# Fitting an antibody Fv to a Nocardia putative gamma-glutamylcyclotransferase

Exposed strands pose a mixed chemical problem: a binder has to cover nonpolar side chains while satisfying the backbone groups and charges beside them. The site here combined such strands with neighboring helices and loops. It belonged to a putative gamma-glutamylcyclotransferase from Nocardia, of which the sequence shown may be one domain. All structures and binding changes below were model predictions, not experimental observations.

Target: MFAYGTLQFGPVLEVLLGRTPEMDVAVARGWRVAALPQRLYPGLVAEPGRMAGGLVLRGLTAADWRIIEAFEDPEYDLRPIELIGYEQPVRTFVWSSAVTGNDWLPEVFVSHHLDRYVERTAQWRQERA

Starting Fv: VH: QVQLQESGAELVRPGASVKLSCKASGYSIYFALINWVKQRPGQGLEWIGNILAFSWLRNYNQKFKDKATLTVDKSSNTAYIQLSSPTSEDSAVYYCTRGLFYFDYWGQGTTLTVSA VL: DIQLTQSPALMSASPGEKVTMTCSASSSVNDVYWYQQKPRSSPKPWIYLTSNLASGVPARFSGSGSGTSYSLTISSMEAEDAATYYCQQKRGSLYTFGGGTKLELK

Predicted starting complex, target first:
């Protein structure tokens, strides 16, 4: 799975999946990681000339996928995309609705939101255990 | 402005674990992909592994998986490589670098000498 | 795992000569990256994404290739070009370097 947003953070993965999976740094050509209206997490949208950085999460089990799909906003569309240096397309959550004109920046999220987001994710996970 | 400053030359005896440091300035190392590269005297470059602190990502070259341990200390803005059970084969210059596909910034290198 | 083989390992060129060195991959890669290293110095980024010159690299340098075969060319050798050149690739989580080509002034 290509993770370009909040699933890039070790603390988020730990509370959501109970571990951090094996990860590779990756880039998707022709995509933008966009800030979303009224959401803390981003959306991946097609945009020629742009590049989206993220991680490939490896070795996800069927149980991991069920947790992730239940956690992710239903406005995401799970589909394969091309990544630089990968022979086969890799699945990711593409955003299908409106975006803002601003890019989503991990540094801004960590500075303002990460700790609270980790707590909320842990609570969500516990309530569905 | 952006710099990677490595620790000074080290002389160690075989088996004495050693930890080399790489201090970043001009940006937060927490968000940077930091790589380590080995170069033995008169020889080529070998990629050891990398670390991305905010994701808890660590990848290692298979050759170094049982030799090297990569860490980051966010508060000191410093990356580390620890070499276990050094031998004369570990005598080399060790570079820390930054970059995703290629290495755009390089530290000045730390010379490690493991005495026979 | 991808292996990069650089050829020749050692070469000499006189000022003004055209220089070509190669980097061969054991299987297809998307791009290669080149570094110049002089004695007692860190490697410097030289060519990125196969054909783009890094900042400050003279226009006499060029890179080309695709698939398994890549090259670095100097259109007219200058004394300052004497150095060792390394190619490098990334595929998945693995980074590999070629063995280097040492270029000497004749």
């Amino acid at each position: 799975m290509f993770a370009y947003g909040t699933l890039q953070f070790g603390p988020v993965l730990e509370v959501l999946l109970g571990r951090t999976p094996e990860m590779d740094v990756a880039v998707a050509r022709g995509w933008r990681v966009a800030a979303l209206p009224q959401r803390l997490y981003p959306g991946l949208v097609a945009e020629p000339g742009r590049m989206a950085g993220g991680l490939v999460l490896r070795g996800l089990t069927a149980a991991d996928w069920r947790i992730i799909e239940a956690f992710e906003d239903p406005e995401y569309d799970l589909r394969p995309i091309e990544l630089i240096g990968y022979e086969q397309p890799v699945r990711t959550f593409v955003w299908s609705s409106a975006v803002t004109g601003n890019d989503w920046l991990p540094e801004v999220f960590v500075s303002h939101h990460l700790d609270r987001y980790v707590e909320r994710t842990a609570q969500w996970r516990q309530e569905r255990a | 402005q952006v710099q990677l400053q490595e620790s000074g030359a080290e002389l160690v005896r075989p088996g004495a674990s050693v930890k080399l440091s790489c201090k970043a300035s001009g940006y937060s190392i927490y968000f940077a992909l930091i790589n380590w590269v080995k170069q033995r005297p008169g020889q080529g470059l070998e990629w050891i592994g990398n670390i991305l602190a905010f994701s808890w990502l660590r990848n290692y070259n298979q050759k170094f998986k049982d030799k090297a341990t990569l860490t980051v200390d966010k508060s000191s803005n410093t990356a580390y490589i620890q070499l276990s059970s050094p031998t004369s084969e570990d005598s080399a210059v060790y570079y820390c670098t930054r970059g995703l596909f290629y290495f755009d910034y390089w530290g000045q290198g730390t010379t490690l000498t493991v005495s026979a | 795992d991808i292996q990069l083989t650089q050829s020749p390992a050692l070469m000499s060129a006189s000022p003004g000569e055209k220089v070509t060195m190669t980097c061969s991959a054991s299987s297809s890669v998307n791009d290669v990256y080149w570094y110049q290293q002089k004695p007692r110095s860190s490697p410097k980024p030289w060519i990125y994404l196969t054909s783009n010159l890094a900042s400050g690299v003279p226009a006499r340098f060029s890179g080309s290739g695709s698939g398994t075969s890549y090259s670095l060319t100097i259109s007219s050798m200058e004394a300052e070009d004497a150095a060792t050149y390394y190619c490098q690739q990334k595929r998945g989580s693995l980074y590999t370097f070629g063995g280097g080509t040492k270029l000497e002034l004749k």

Binder residues are marked HC (heavy chain) or LC (light chain), and unmarked residues belong to the target. Numbering is sequential along each chain and follows no antibody scheme.

In the starting model, CDR-H2 lay against target Gln8 to Pro11, Glu14, Thr20, Met23 and Asp24. CDR-H3 covered Val25, Val27 and Ile84, while HC Phe31 reached the helix bearing Glu107 and Val110. CDR-L3 supplied hydrogen bonds and a salt bridge from LC Arg91 to Glu87. Each step was made on the running best and compared with it.

## Step 1: HC Phe54Leu and HC Leu57Ile

Predicted affinity fell sharply with HC Phe54Leu and HC Leu57Ile, and the starting design remained the running best. In CDR-H2, HC Phe54 had packed against target Gln8 and Phe9, its backbone hydrogen-bonded to that of Gly10. HC Leu57 had rested on Met23 and Asp24. The variant could not be placed reliably on the target, so its contacts were unknown. Both changes preserved hydrophobicity, which suggested a problem of shape, but neither could be singled out.

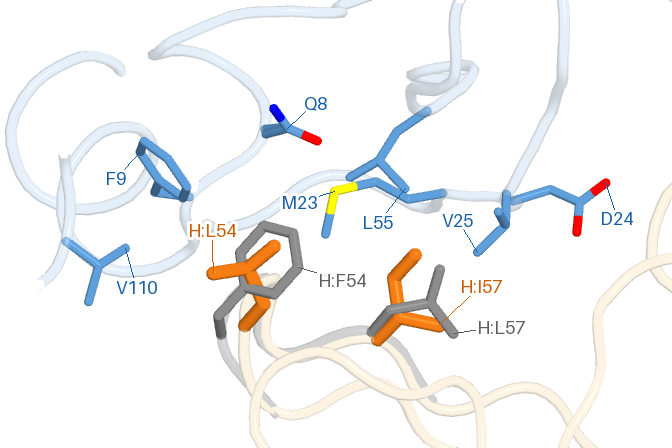
HC Phe54Leu and HC Leu57Ile near target Gln8, Phe9, Met23 and Asp24, with old side chains in gray, new ones in orange and target residues in blue. The close-ups each come from a single predicted structure, whose polar contacts are dashed; the text counts only contacts that most of the models share.

## Step 2: HC Phe54Met

HC Phe54Met was predicted to bind better and became the running best. The methionine retained the packing on target Gln8 and Phe9 and the backbone hydrogen bond to Gly10. Nearby, HC Ser55 gained a hydrogen bond to the Gln8 backbone, and HC Tyr30 came to rest on Val110. A flexible, unbranched side chain may have let the loop settle more closely than a rigid ring allowed.

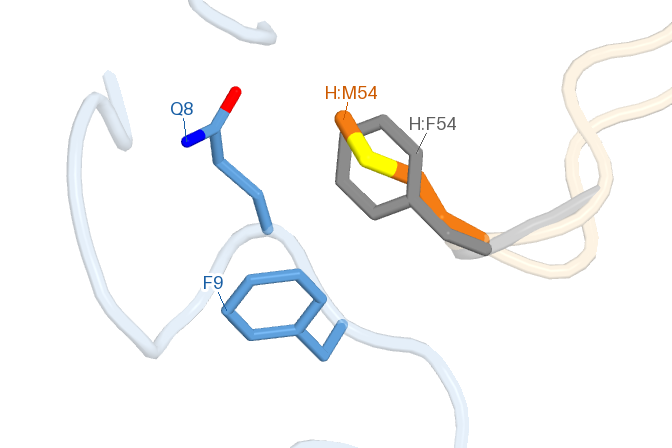
HC Phe54Met beside target Gln8 and Phe9.

## Step 3: HC Leu100Met

HC Leu100Met left predicted affinity about the same and was not kept. Leucine at this CDR-H3 position had touched target Val25, whereas methionine extended along the strand to Ala26 and Val27 as well. The wider contact brought no evident benefit.

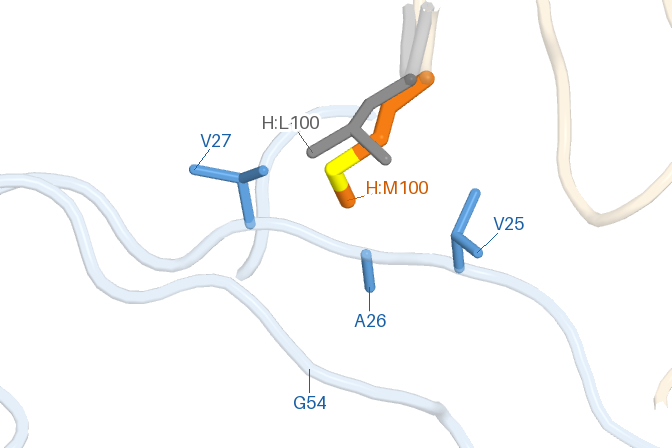
HC Leu100Met with target Val25, Ala26, Val27 and Gly54.

## Step 4: LC Ser93Tyr

The calculation strongly disfavored LC Ser93Tyr, which was discarded. Both the serine and the tyrosine packed against target Asp24 from CDR-L3. Elsewhere, HC Phe101 lost contact with Ala26 and LC Asn30 with Gly85, while HC Leu100 gained Val27. The bulky ring may have shifted the Fv on the strand, although these modest rearrangements did not fully explain so large a predicted loss.

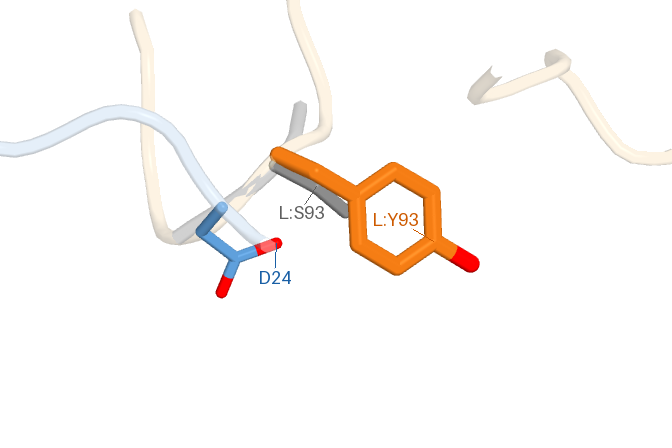
LC Ser93Tyr next to target Asp24.

## Step 5: HC Phe101Val

Predicted affinity rose with HC Phe101Val, making this the new running best. The CDR-H3 phenylalanine had covered target Ala26, Val27 and Ile84. Valine gave up Ala26 but held the two branched hydrophobic residues. Around it, HC Leu100 reached Val27, LC Leu49 packed on Ile84, and LC Asn30 hydrogen-bonded to the Tyr86 backbone. Removing the ring probably let neighboring loops approach while keeping the nonpolar patch covered.

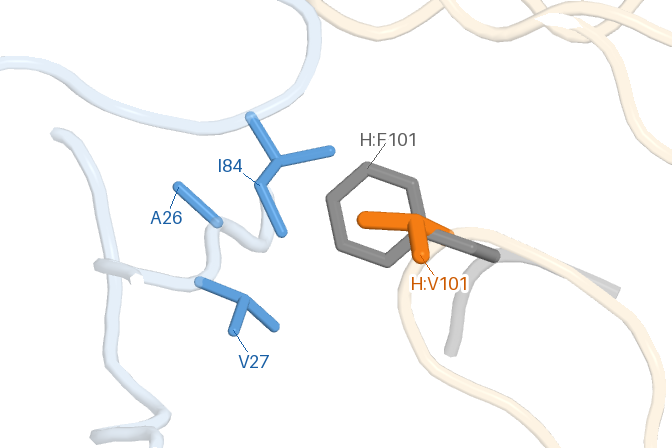
HC Phe101Val with target Ala26, Val27 and Ile84.

## Step 6: HC Ser55Ala

HC Ser55Ala made no appreciable difference to predicted binding, and the serine stayed. Losing the hydroxyl removed the hydrogen bond to the target Gln8 backbone, and alanine only grazed that residue and its surroundings. The bond apparently contributed little net energy, as can happen when a polar group must shed water to form one.

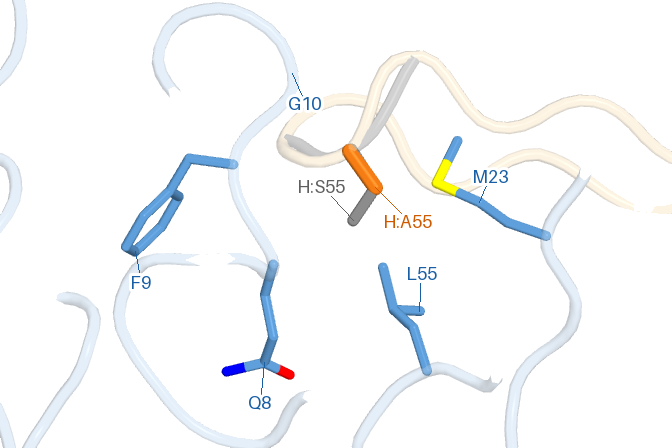
HC Ser55Ala among target Gln8, Phe9, Gly10, Met23 and Leu55.

## Step 7: HC Leu33Pro and LC Asp31Tyr

Together, HC Leu33Pro and LC Asp31Tyr increased predicted affinity, and both were carried forward. In CDR-H1, proline packed on target Val25 as leucine had. In CDR-L1, the aspartate had made no lasting contact, whereas tyrosine packed against Arg29 and Ile84 and hydrogen-bonded to Arg29. LC Leu49 moved from Ile84 to Met51, LC Asn30 bonded to the Gly85 backbone, and LC Lys90 added packing on Val25.

Tyrosine can offer a nonpolar face and a polar tip, a plausible match for an isoleucine beside an arginine. Proline may also have stiffened its loop, however, and the pairing left the credit unassigned.

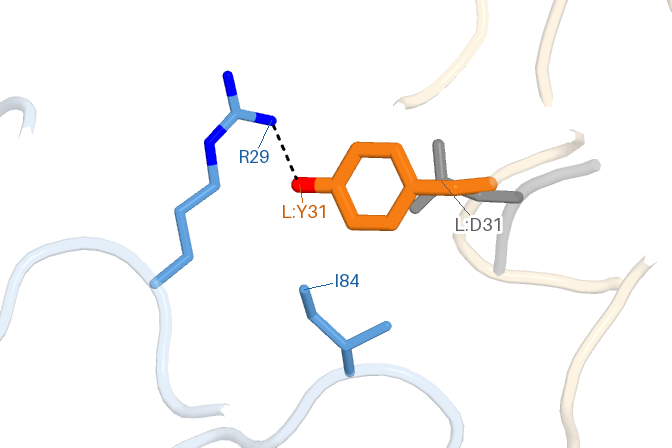
LC Asp31Tyr with target Arg29 and Ile84.

## Step 8: HC Leu100Ile and LC Gly92Glu

The combination of HC Leu100Ile and LC Gly92Glu was neutral in the calculation and was not adopted. Isoleucine added target Ala26 to the leucine's contacts with Val25 and Val27. In CDR-L3, glutamate preserved the glycine's backbone hydrogen bond to Gly85, packed on Tyr86 and formed a salt bridge with Arg58. The cost of desolvating the charges may have canceled their attraction, or the two changes may have offset each other.

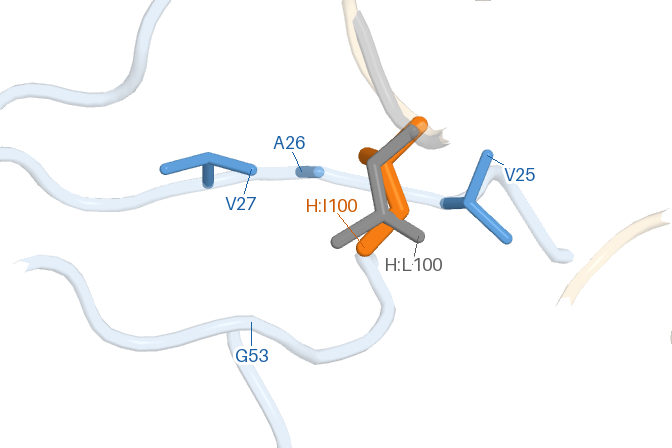
HC Leu100Ile with target Val25, Ala26, Val27 and Gly53.

## Step 9: LC Lys90Ile

Predicted affinity held steady with LC Lys90Ile, so the running best was unchanged. The CDR-L3 lysine had packed on target Val25 and hydrogen-bonded to its backbone. Isoleucine lost both interactions and merely brushed Ile84 and Gly85. The lysine therefore seemed less important than its contacts suggested.

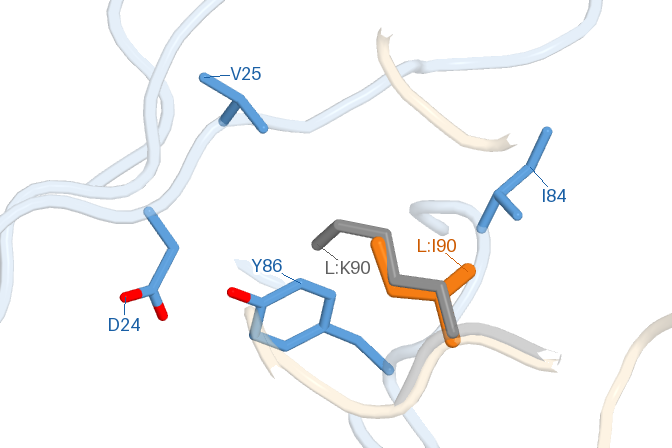
LC Lys90Ile near target Asp24, Val25, Ile84 and Tyr86.

## Step 10: HC Phe31Leu and HC Leu100His

HC Phe31Leu with HC Leu100His was expected neither to help nor to hurt, and neither was retained. The CDR-H1 phenylalanine had spanned target Pro106, Glu107 and Val110, but the smaller leucine reached only Glu107. Histidine kept the contacts with Val25 and Val27 and added Gly53. Either both positions were tolerant, or a gain on the strands masked a loss on the helix.

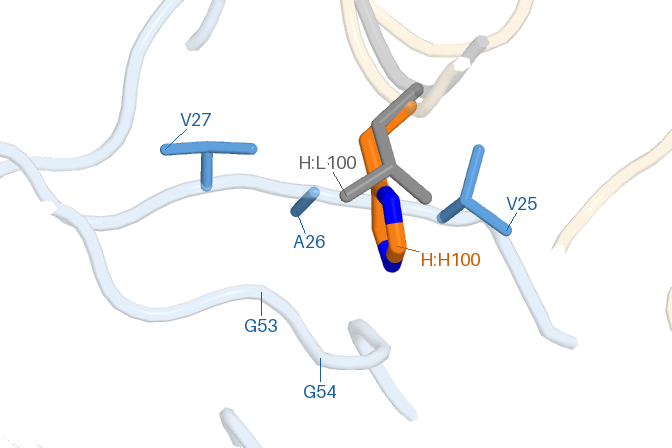
HC Leu100His with target Val25, Val27, Gly53 and Gly54.

## Step 11: LC Tyr33Ser

LC Tyr33Ser was predicted to bind about as well as the running best and was set aside. The CDR-L1 tyrosine had only skimmed target Ile84, and serine made no persistent contact. LC Tyr31 lost its hydrogen bond to Arg29, while LC Asn30 bonded to the Leu83 backbone and LC Leu49 regained Ile84. These exchanges may have roughly balanced.

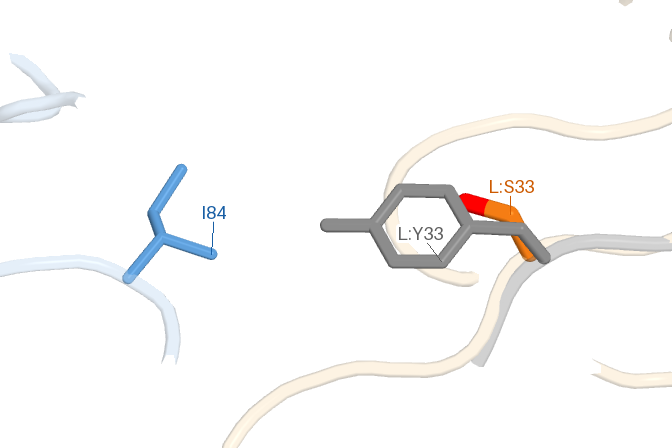
LC Tyr33Ser near target Ile84.

## Step 12: HC Tyr30Glu and HC Leu57Arg

A large decrease in predicted affinity followed HC Tyr30Glu and HC Leu57Arg, and both were dropped. HC Tyr30 had packed on target Val110, and HC Leu57 on Met23 and Asp24. No trustworthy bound arrangement emerged for the variant. Placing charges against nonpolar surface could have been costly at either position, even with Asp24 available to the arginine. As in step 1, HC Leu57 had been replaced alongside another residue, so its own role stayed uncertain.

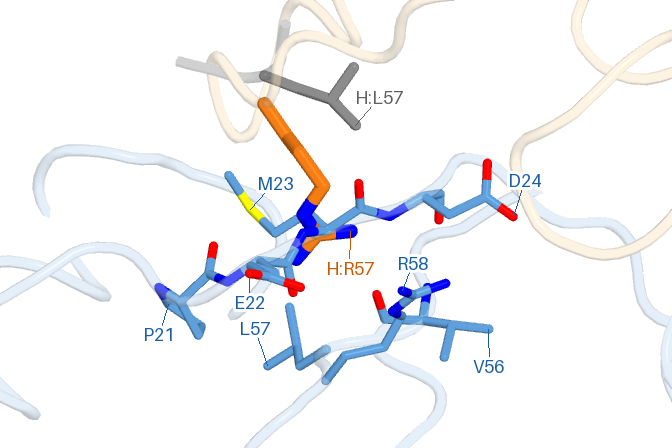
HC Leu57Arg, laid onto the earlier design's pose, near target Glu22, Met23, Asp24 and Arg58.

## Step 13: HC Leu100Arg

With HC Leu100Arg, predicted affinity was essentially unchanged, and leucine was retained. Arginine left target Val25, kept Val27 and extended over Gly53 and Gly54, hydrogen-bonding to the Gly54 backbone. HC Leu57 picked up contact with Val25. The glycines, lacking side chains, probably left room and an accessible backbone for the charged tip.

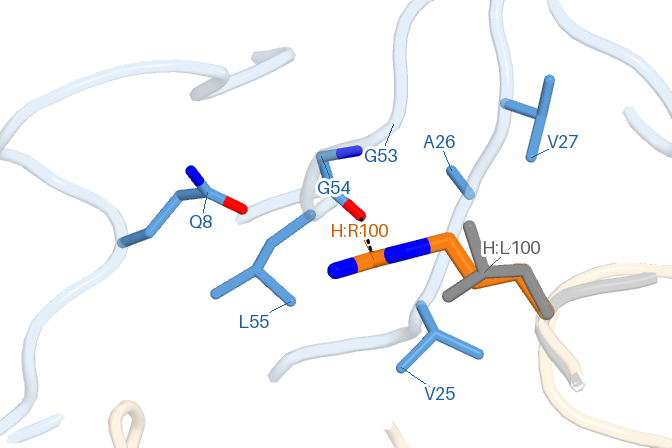
HC Leu100Arg with target Val25, Val27, Gly53 and Gly54.

## Step 14: HC Leu100Met and LC Gly92Tyr

The calculation showed no clear preference for HC Leu100Met with LC Gly92Tyr, so the running best stood. Methionine added target Gly53 to the contacts with Val25 and Val27. Tyrosine packed on Tyr86 and, like glycine and glutamate, kept the backbone hydrogen bond to Gly85. Since the methionine alone had been neutral in an earlier design, the tyrosine probably added little.

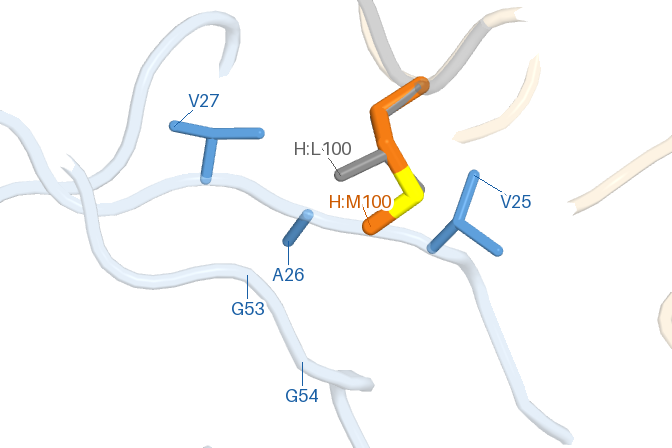
HC Leu100Met with target Val25, Ala26, Val27 and Gly53.

## The best design

The design from step 7 was the best overall, carrying HC Leu33Pro, HC Phe54Met, HC Phe101Val and LC Asp31Tyr. It was predicted to bind far better than the starting Fv, with a confidently modelled interface.

Final Fv: VH: QVQLQESGAELVRPGASVKLSCKASGYSIYFAPINWVKQRPGQGLEWIGNILAMSWLRNYNQKFKDKATLTVDKSSNTAYIQLSSPTSEDSAVYYCTRGLVYFDYWGQGTTLTVSA VL: DIQLTQSPALMSASPGEKVTMTCSASSSVNYVYWYQQKPRSSPKPWIYLTSNLASGVPARFSGSGSGTSYSLTISSMEAEDAATYYCQQKRGSLYTFGGGTKLELK

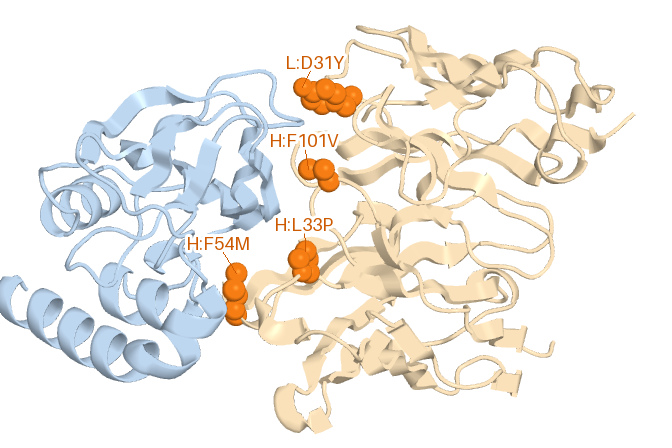
The whole final complex, with the target in pale blue, the binder in pale orange and side chains that differ from the start as orange spheres.

## What this target wanted from a binder

The predictions favored well-fitting nonpolar side chains over sheer bulk. The clearest preferences were flexible methionine at HC 54, against target Gln8 and Phe9, and compact valine at HC 101, against Val27 and Ile84. Tyrosine at LC 31, facing Arg29 and Ile84, was favored jointly with proline at HC 33 on Val25. HC Trp56, HC Asn59 and LC Arg91 also held the modelled interface, through packing, a backbone-directed hydrogen bond and a salt bridge respectively, but were never varied.

HC 100 tolerated aliphatic, aromatic and charged residues, and LC 92 accepted larger side chains, without predicted gain. The side-chain hydrogen bonds of HC Ser55 and LC Lys90 each appeared dispensable.

The predictions argued against a bulky ring at LC 93, where small serine sat beside Asp24. They also favored leaving HC Leu57 on Met23 and HC Tyr30 on Val110, and avoiding leucine at HC 54, although those cautions came only from paired changes.